The target is a periplasmic heavy metal sensor from Verrucomicrobiota: MKKSLLFALALGAALACSPSTQAQEKKEGRGRQTVEERMKQLSEALKLTDEQKAKLEPILKEEGEKLRAIFGDANASREEKGKKMQEARKDIAAKVKAVLTPEQAEKYEKLQAEIAAKRKKQ

The starting antibody Fv, with each chain numbered sequentially: VH: EVQLVQSGAEVKKPGDSLKISCKGSGYDFTEYYIGWVRQKPGKGLEWMGIINPRFSIIRYSPSSLGQVSISVDKSISTAYLQWSSLKASDTAMYYCARVFSIIFGSFPVERFDYWGQGTLVTVSS VL: QSVLTQPPSVSAAPGQKVTISCSGSNSNIRYYFVSWYQQLPETAPKLLIYEFGDRASGIPDRFSGSKSGTSATLGITGLQTGDEADYYCGTYDDSTETTVFGTGTKVTVL

Predicted structure:
């Protein structure tokens, strides 16, 4: 695959290029930057270990996709979207806290409350 | 009280360098992004780019990439927009704005909730 | 390519209602919050409407916002001469990972 000179001549077979980590993450292009910045925020606030970051990354991707799906539902009312958002945050929070220590989980809840307050200040 | 105070108007010639500033106060400067928006004479708002002041992660519009630099100095809560070589087409009003974004649940929330007063940049021979 | 299209102008008599459309796509308005901004003559833009049509602090309830599918709408009822301004929608576009603004609409009070 990386043998560009030889593979350039067999370019027709490049359609079946070997999977790389990035080629395997077809959905991750959308919202990748928001997940990365969210992770940096949480890591700084909670002092996450590398193992915790690895476990949290798919959960944060799920969080973003759930919110996107909720807000993209043309058939849901504003009130229904609000309720679904609260339920999704509760579900995600449970998953996040399962990766955290009790002390980190308490800080996480405070951080989420502060973000919610900032969102409503306008 | 949240405020964004921008540097004063500039009259420049093509080829001049320029750095304009935006000082934030009344909030934690590192908890919100700063966006730059230009408005050419008689035209609408055009997003130029955004910076996360905490991590200095920058994103440019296609028209701004390689044409201008966005930066921050966190120690004085100030964002900057900088040209190495101005063109006449850079004549515009330049606004900075505070942006609530991605710190909200891995979902982008795009609102420019507080705006600076603008910096008029005039580039003419 | 990420452009939010608005009518160039709308007008109505005092006390009447105007609506301003903002047309986007599945990469922006369909999924992401739309905000609306008012720019009075010779002033900086001001946030009017955000998220679920929530009004920014100090914005009267005669301003309203909604969206359906890939389009958003700003409504202004009880039109006043002080509402003469340019109005812009804005949202996130996930295909470019940028913020995009609408083309702008001038509101004229007859």

Every structure and binding effect here is computed, not measured.

We begin with heavy D113N in CDR-H3, and light Y32V and F33K in CDR-L1. Heavy D113 rests against target Q122, light Y32 hydrogen-bonds to target R68, and light F33 lies on target F71. The result is a large predicted loss. The new asparagine and valine make no lasting contact. The lysine still reaches F71, but probably suits that ring less well than phenylalanine does.

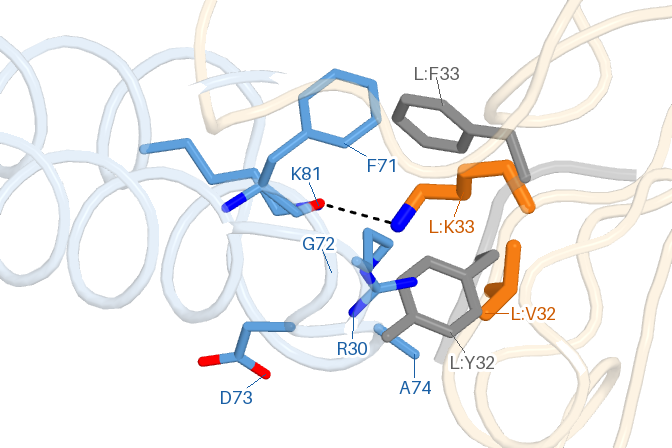
Light F33K and Y32V near target R30, F71 and G72, with old side chains gray, new ones orange and target residues blue. Each close-up shows one of several predicted models, with close polar atoms joined by dashes; the discussion ignores those that don't recur across predictions.

Next, heavy F107Y alters a CDR-H3 ring lying against target L67, R68 and F71, while light Y31G removes one touching target R68 and G72. Predicted binding is essentially unchanged, so we keep the starting design. Tyrosine preserves the phenylalanine's contacts, while glycine only grazes the target. Either both mutations are tolerated or their effects cancel.

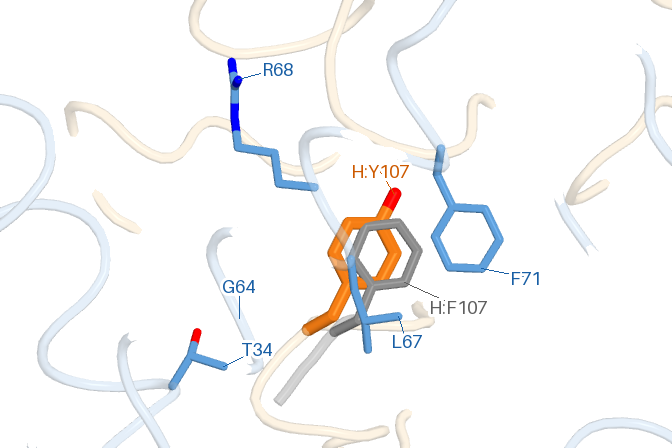
Heavy F107Y beside target L67, R68 and F71.

Now take heavy Y32E and F104L. The CDR-H1 tyrosine only brushes target K118, and the CDR-H3 phenylalanine sits on target M85 and R89. This pair is computed to be favorable and becomes the best design so far. Glutamate forms a salt bridge with K118. Leucine makes only light contact, but neighboring heavy G105 gains a backbone hydrogen bond to target G64. The charge pairing, a better-seated loop, or both could explain the gain.

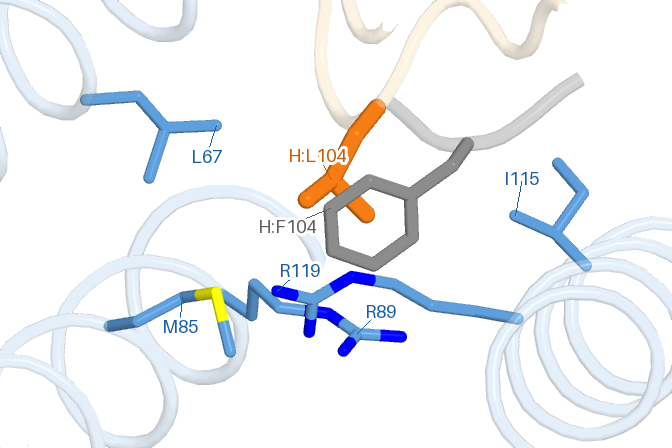
Heavy F104L among target L67, M85, R89, I115 and R119.

On that background come heavy F55Y, light Y32F and light Y50W. Heavy F55, in CDR-H2, meets target K40, Q41 and E44; light Y32 bonds to target R68; and light Y50, in the framework, touches target Q122. We expect a much weaker binder. The new tyrosine bonds to E44, but the R68 bond goes, the pose moves, and heavy G105 and S106 lose hydrogen bonds. Disturbing CDR-H3 may outweigh the local gain.

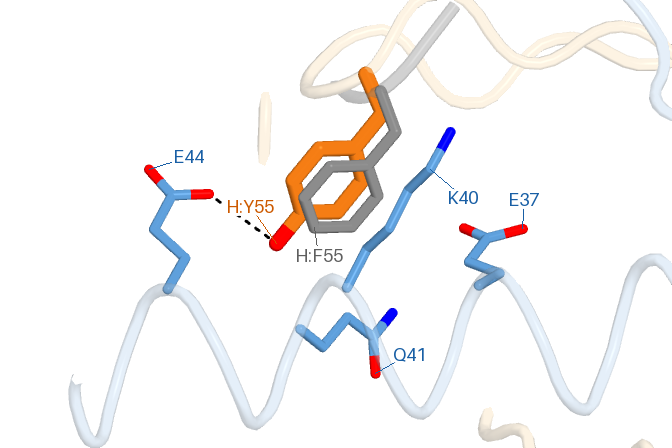
Heavy F55Y near target K40, Q41 and E44.

Heavy F55Y returns, joined by heavy I102Q, heavy F107H and light E97I. Heavy I102, in CDR-H3, lies along target K118 and R119, and heavy F107 covers the patch around target F71. Light E97, in CDR-L3, forms a salt bridge with target R32 and bonds to the nearby backbone. The combination is expected to hurt badly. Histidine keeps its neighbors, but glutamine trades K118 and R119 for target I115. Isoleucine cannot replace glutamate's polar bonds, a plausible part of the cost.

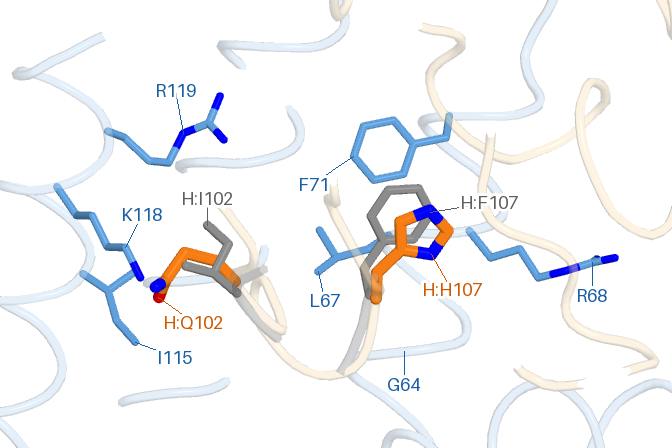
Heavy F107H and I102Q with target L67, R68, F71, I115, K118 and R119.

Consider heavy F55L, I103F and F107Y. We have met positions 55 and 107; I103, in CDR-H3, nestles against target T34, E37 and R38. Here we get a predicted gain, and all three carry forward. Each new side chain keeps its partners, while heavy Y33 gains a hydrogen bond to target Q41 and heavy R59 a salt bridge to target E37. The benefit may come from a better fit along this helix, though no single mutation can be credited.

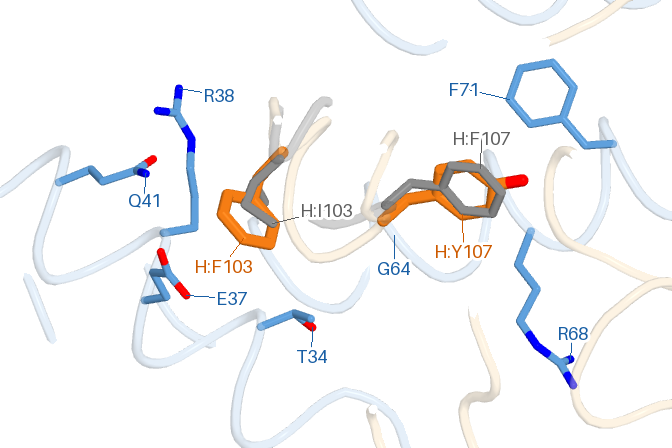
Heavy I103F and F107Y with target T34, E37, R38, R68 and F71.

Heavy E32Y then reverses the mutation that paired with target K118. Alongside it, light F52M replaces a CDR-L2 ring touching target F71, R78 and K81. The design is computed to be about neutral, and neither mutation is kept. Methionine holds the same partners and adds a backbone hydrogen bond to R78. Heavy E31 takes over the K118 salt bridge, suggesting that either acid can serve.

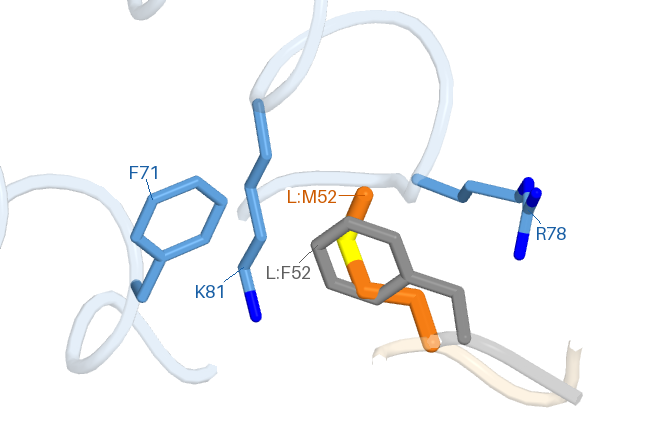
Light F52M beside target F71, R78 and K81.

Light F52M appears again, with heavy F103L, heavy V109I and light D94E. Heavy F103 contacts target T34, E37 and R38, while heavy V109, in the same loop, has no steady partner. Light D94, in CDR-L3, touches target R30 and pairs with target R68. This is expected to be a stronger binder, making it the best design so far. Leucine adds a backbone hydrogen bond to R38, isoleucine reaches target R119, and glutamate bridges both R30 and R68. Methionine again bonds to target R78 through its backbone. Extra reach at heavy 109 and light 94 plausibly contributes.

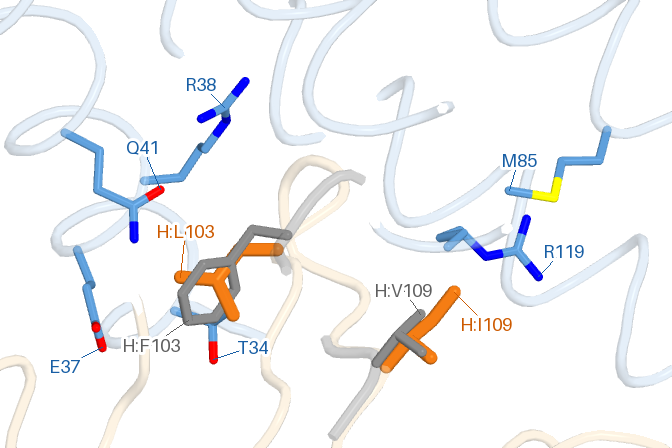
Heavy F103L and V109I with target T34, E37, R38 and R119.

We turn to heavy Y33P, heavy L104V and light Y50R. Heavy Y33, in CDR-H1, hydrogen-bonds to target E37 and Q41, heavy L104 now touches target E63 and L67, and light Y50 holds target Q122. Together they are computed to be unfavorable. Arginine preserves the Q122 contacts, but valine loses E63 and proline makes no stable contact. Losing the tyrosine's hydrogen bonds probably matters.

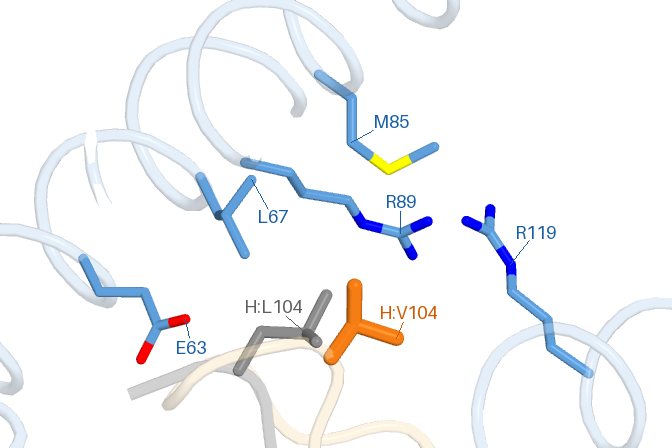
Heavy L104V near target E63 and L67.

What about heavy L103Y and L104F, with light Y31F and E94D? The leucines sit against target T34, E37 and R38, and E63 and L67, respectively. Light Y31 touches target R68 and G72, and light E94 bridges target R30 and R68. The predicted loss is large. Both light-chain replacements keep their contacts, but the tyrosine moves to target Q41 and I115, and heavy F104 leaves L67. Two adjacent rings may be too bulky here.

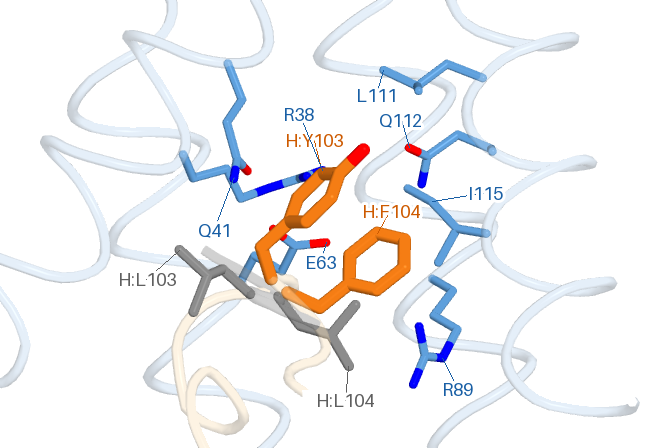
Heavy L104F and L103Y among target R38, Q41, E63, Q112 and I115.

Another design combines heavy F100Y, G105N and Y107F in CDR-H3 with light Y31D. Heavy F100 lies against target K118, R119 and Q122, and the backbone of heavy G105 bonds to target E63. The two tyrosines flank target R68. These mutations are computed to be strongly unfavorable. Asparagine bonds to target R38 and Q112, but the E63 backbone bond disappears and the pose changes. The other replacements each lose a partner. Perhaps the loop needs glycine's small size or flexibility.

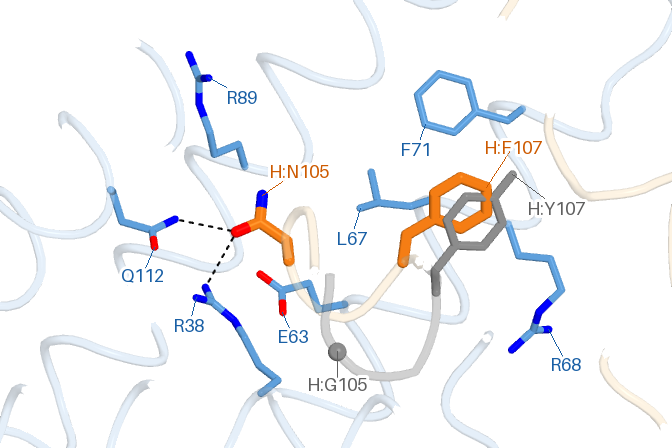
Heavy G105N and Y107F with target R38, E63, L67, R68, F71 and Q112.

Heavy G105K changes that same glycine, while heavy I102Y replaces a side chain spanning target I115, K118 and R119. The pair is expected to hurt. Tyrosine bonds to R119 but gives up K118. Lysine pairs with target E63, yet lands near the positive target R89. The binder repositions and heavy L104 loses its contacts, so crowding and repulsion may outweigh the new bonds.

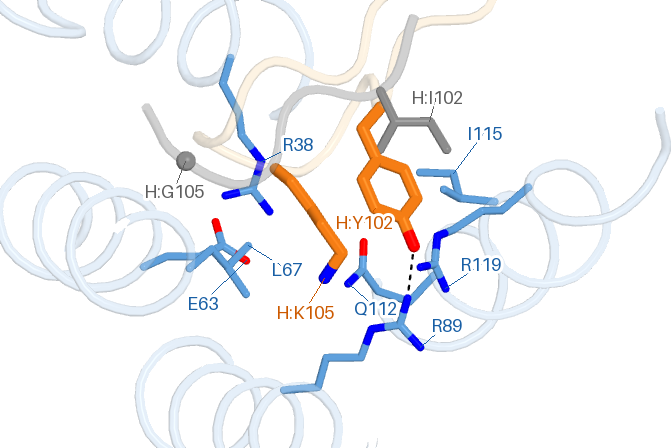
Heavy G105K and I102Y near target R38, E63, R89, I115 and R119.

Now come heavy E32D, light R30S and light Y32E. Heavy E32 pairs with target K118, light R30 in CDR-L1 bonds to the backbone of target G72, and light Y32 by now only skims target R30 and R68. A far weaker binder is expected. Aspartate keeps its salt bridge, and the new glutamate pairs with target R32 and R68. But serine loses the G72 bond, and CDR-H2 sheds contacts as the pose moves. The new charge pairs may pull the antibody out of position.

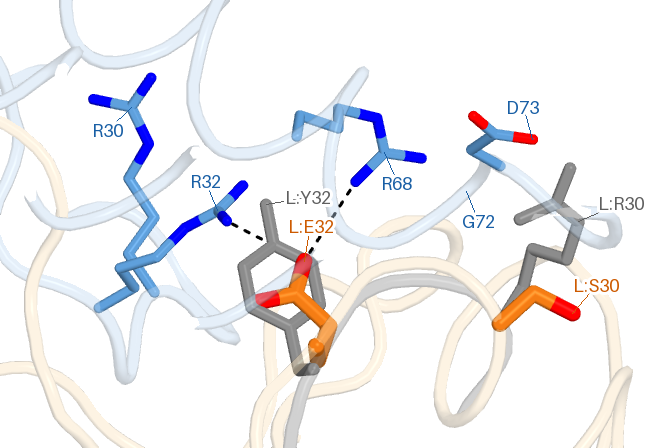
Light R30S and Y32E near target R30, R32, R68 and G72.

Take heavy G105N again, with light Y31N, F33Y and Y50I. The glycine bonds to target E63, and the three rings contact target R68 and G72, F71, and Q122, respectively. This brings a large predicted loss. Light Y33 gains a bond to target R119, but light N31 leaves G72 and light I50 loses the Q122 backbone bond. The pose shifts, as in every design replacing heavy G105, which suggests the glycine helps seat the loop.

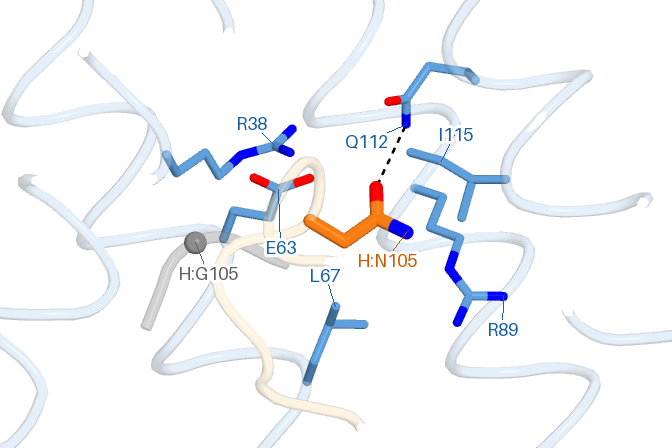
Heavy G105N among target R38, E63, R89 and Q112.

The best design overall carries heavy Y32E, F55L, I103L, F104L, F107Y and V109I, plus light F52M and D94E. It is expected to be a much stronger binder than the start, with a confidently modelled interface: VH: EVQLVQSGAEVKKPGDSLKISCKGSGYDFTEEYIGWVRQKPGKGLEWMGIINPRLSIIRYSPSSLGQVSISVDKSISTAYLQWSSLKASDTAMYYCARVFSILLGSYPIERFDYWGQGTLVTVSS VL: QSVLTQPPSVSAAPGQKVTISCSGSNSNIRYYFVSWYQQLPETAPKLLIYEMGDRASGIPDRFSGSKSGTSATLGITGLQTGDEADYYCGTYDESTETTVFGTGTKVTVL

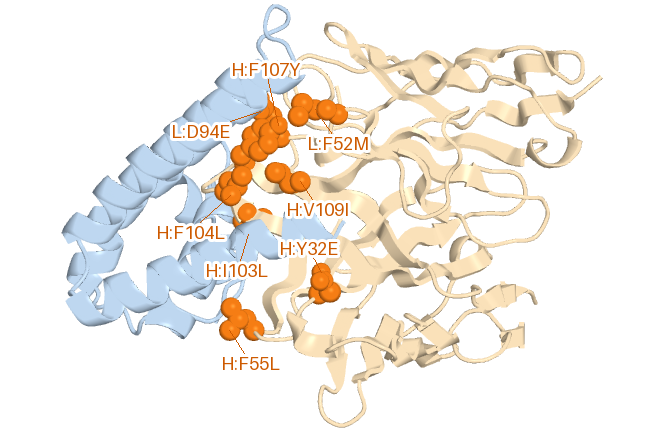
The final complex, target pale blue and binder pale orange, with side chains that differ from the start as orange spheres.

So what does this target want? The predictions favor acids facing its basic residues: heavy E32 at K118, light E51 at R119, light D54 at R78, and light E94 at R30 and R68. Along the target's first contacted helix, they favor hydrogen bonding from heavy Y33 and light E97, a salt bridge from heavy R59, and leucine at heavy 55. CDR-H3 carries much of the interface, with rings at heavy 100 and 107, aliphatic side chains at 102 to 104 and 109, and glycine at 105. Light F33 and M52 cover target F71, while light R30 and Y50 hold the target backbone.

The predictions argue against replacing heavy G105, placing rings at both heavy 103 and 104, or changing light Y32 or Y50, though each was tested only alongside other mutations. Above all, they disfavor new bonds that come at the price of the established pose.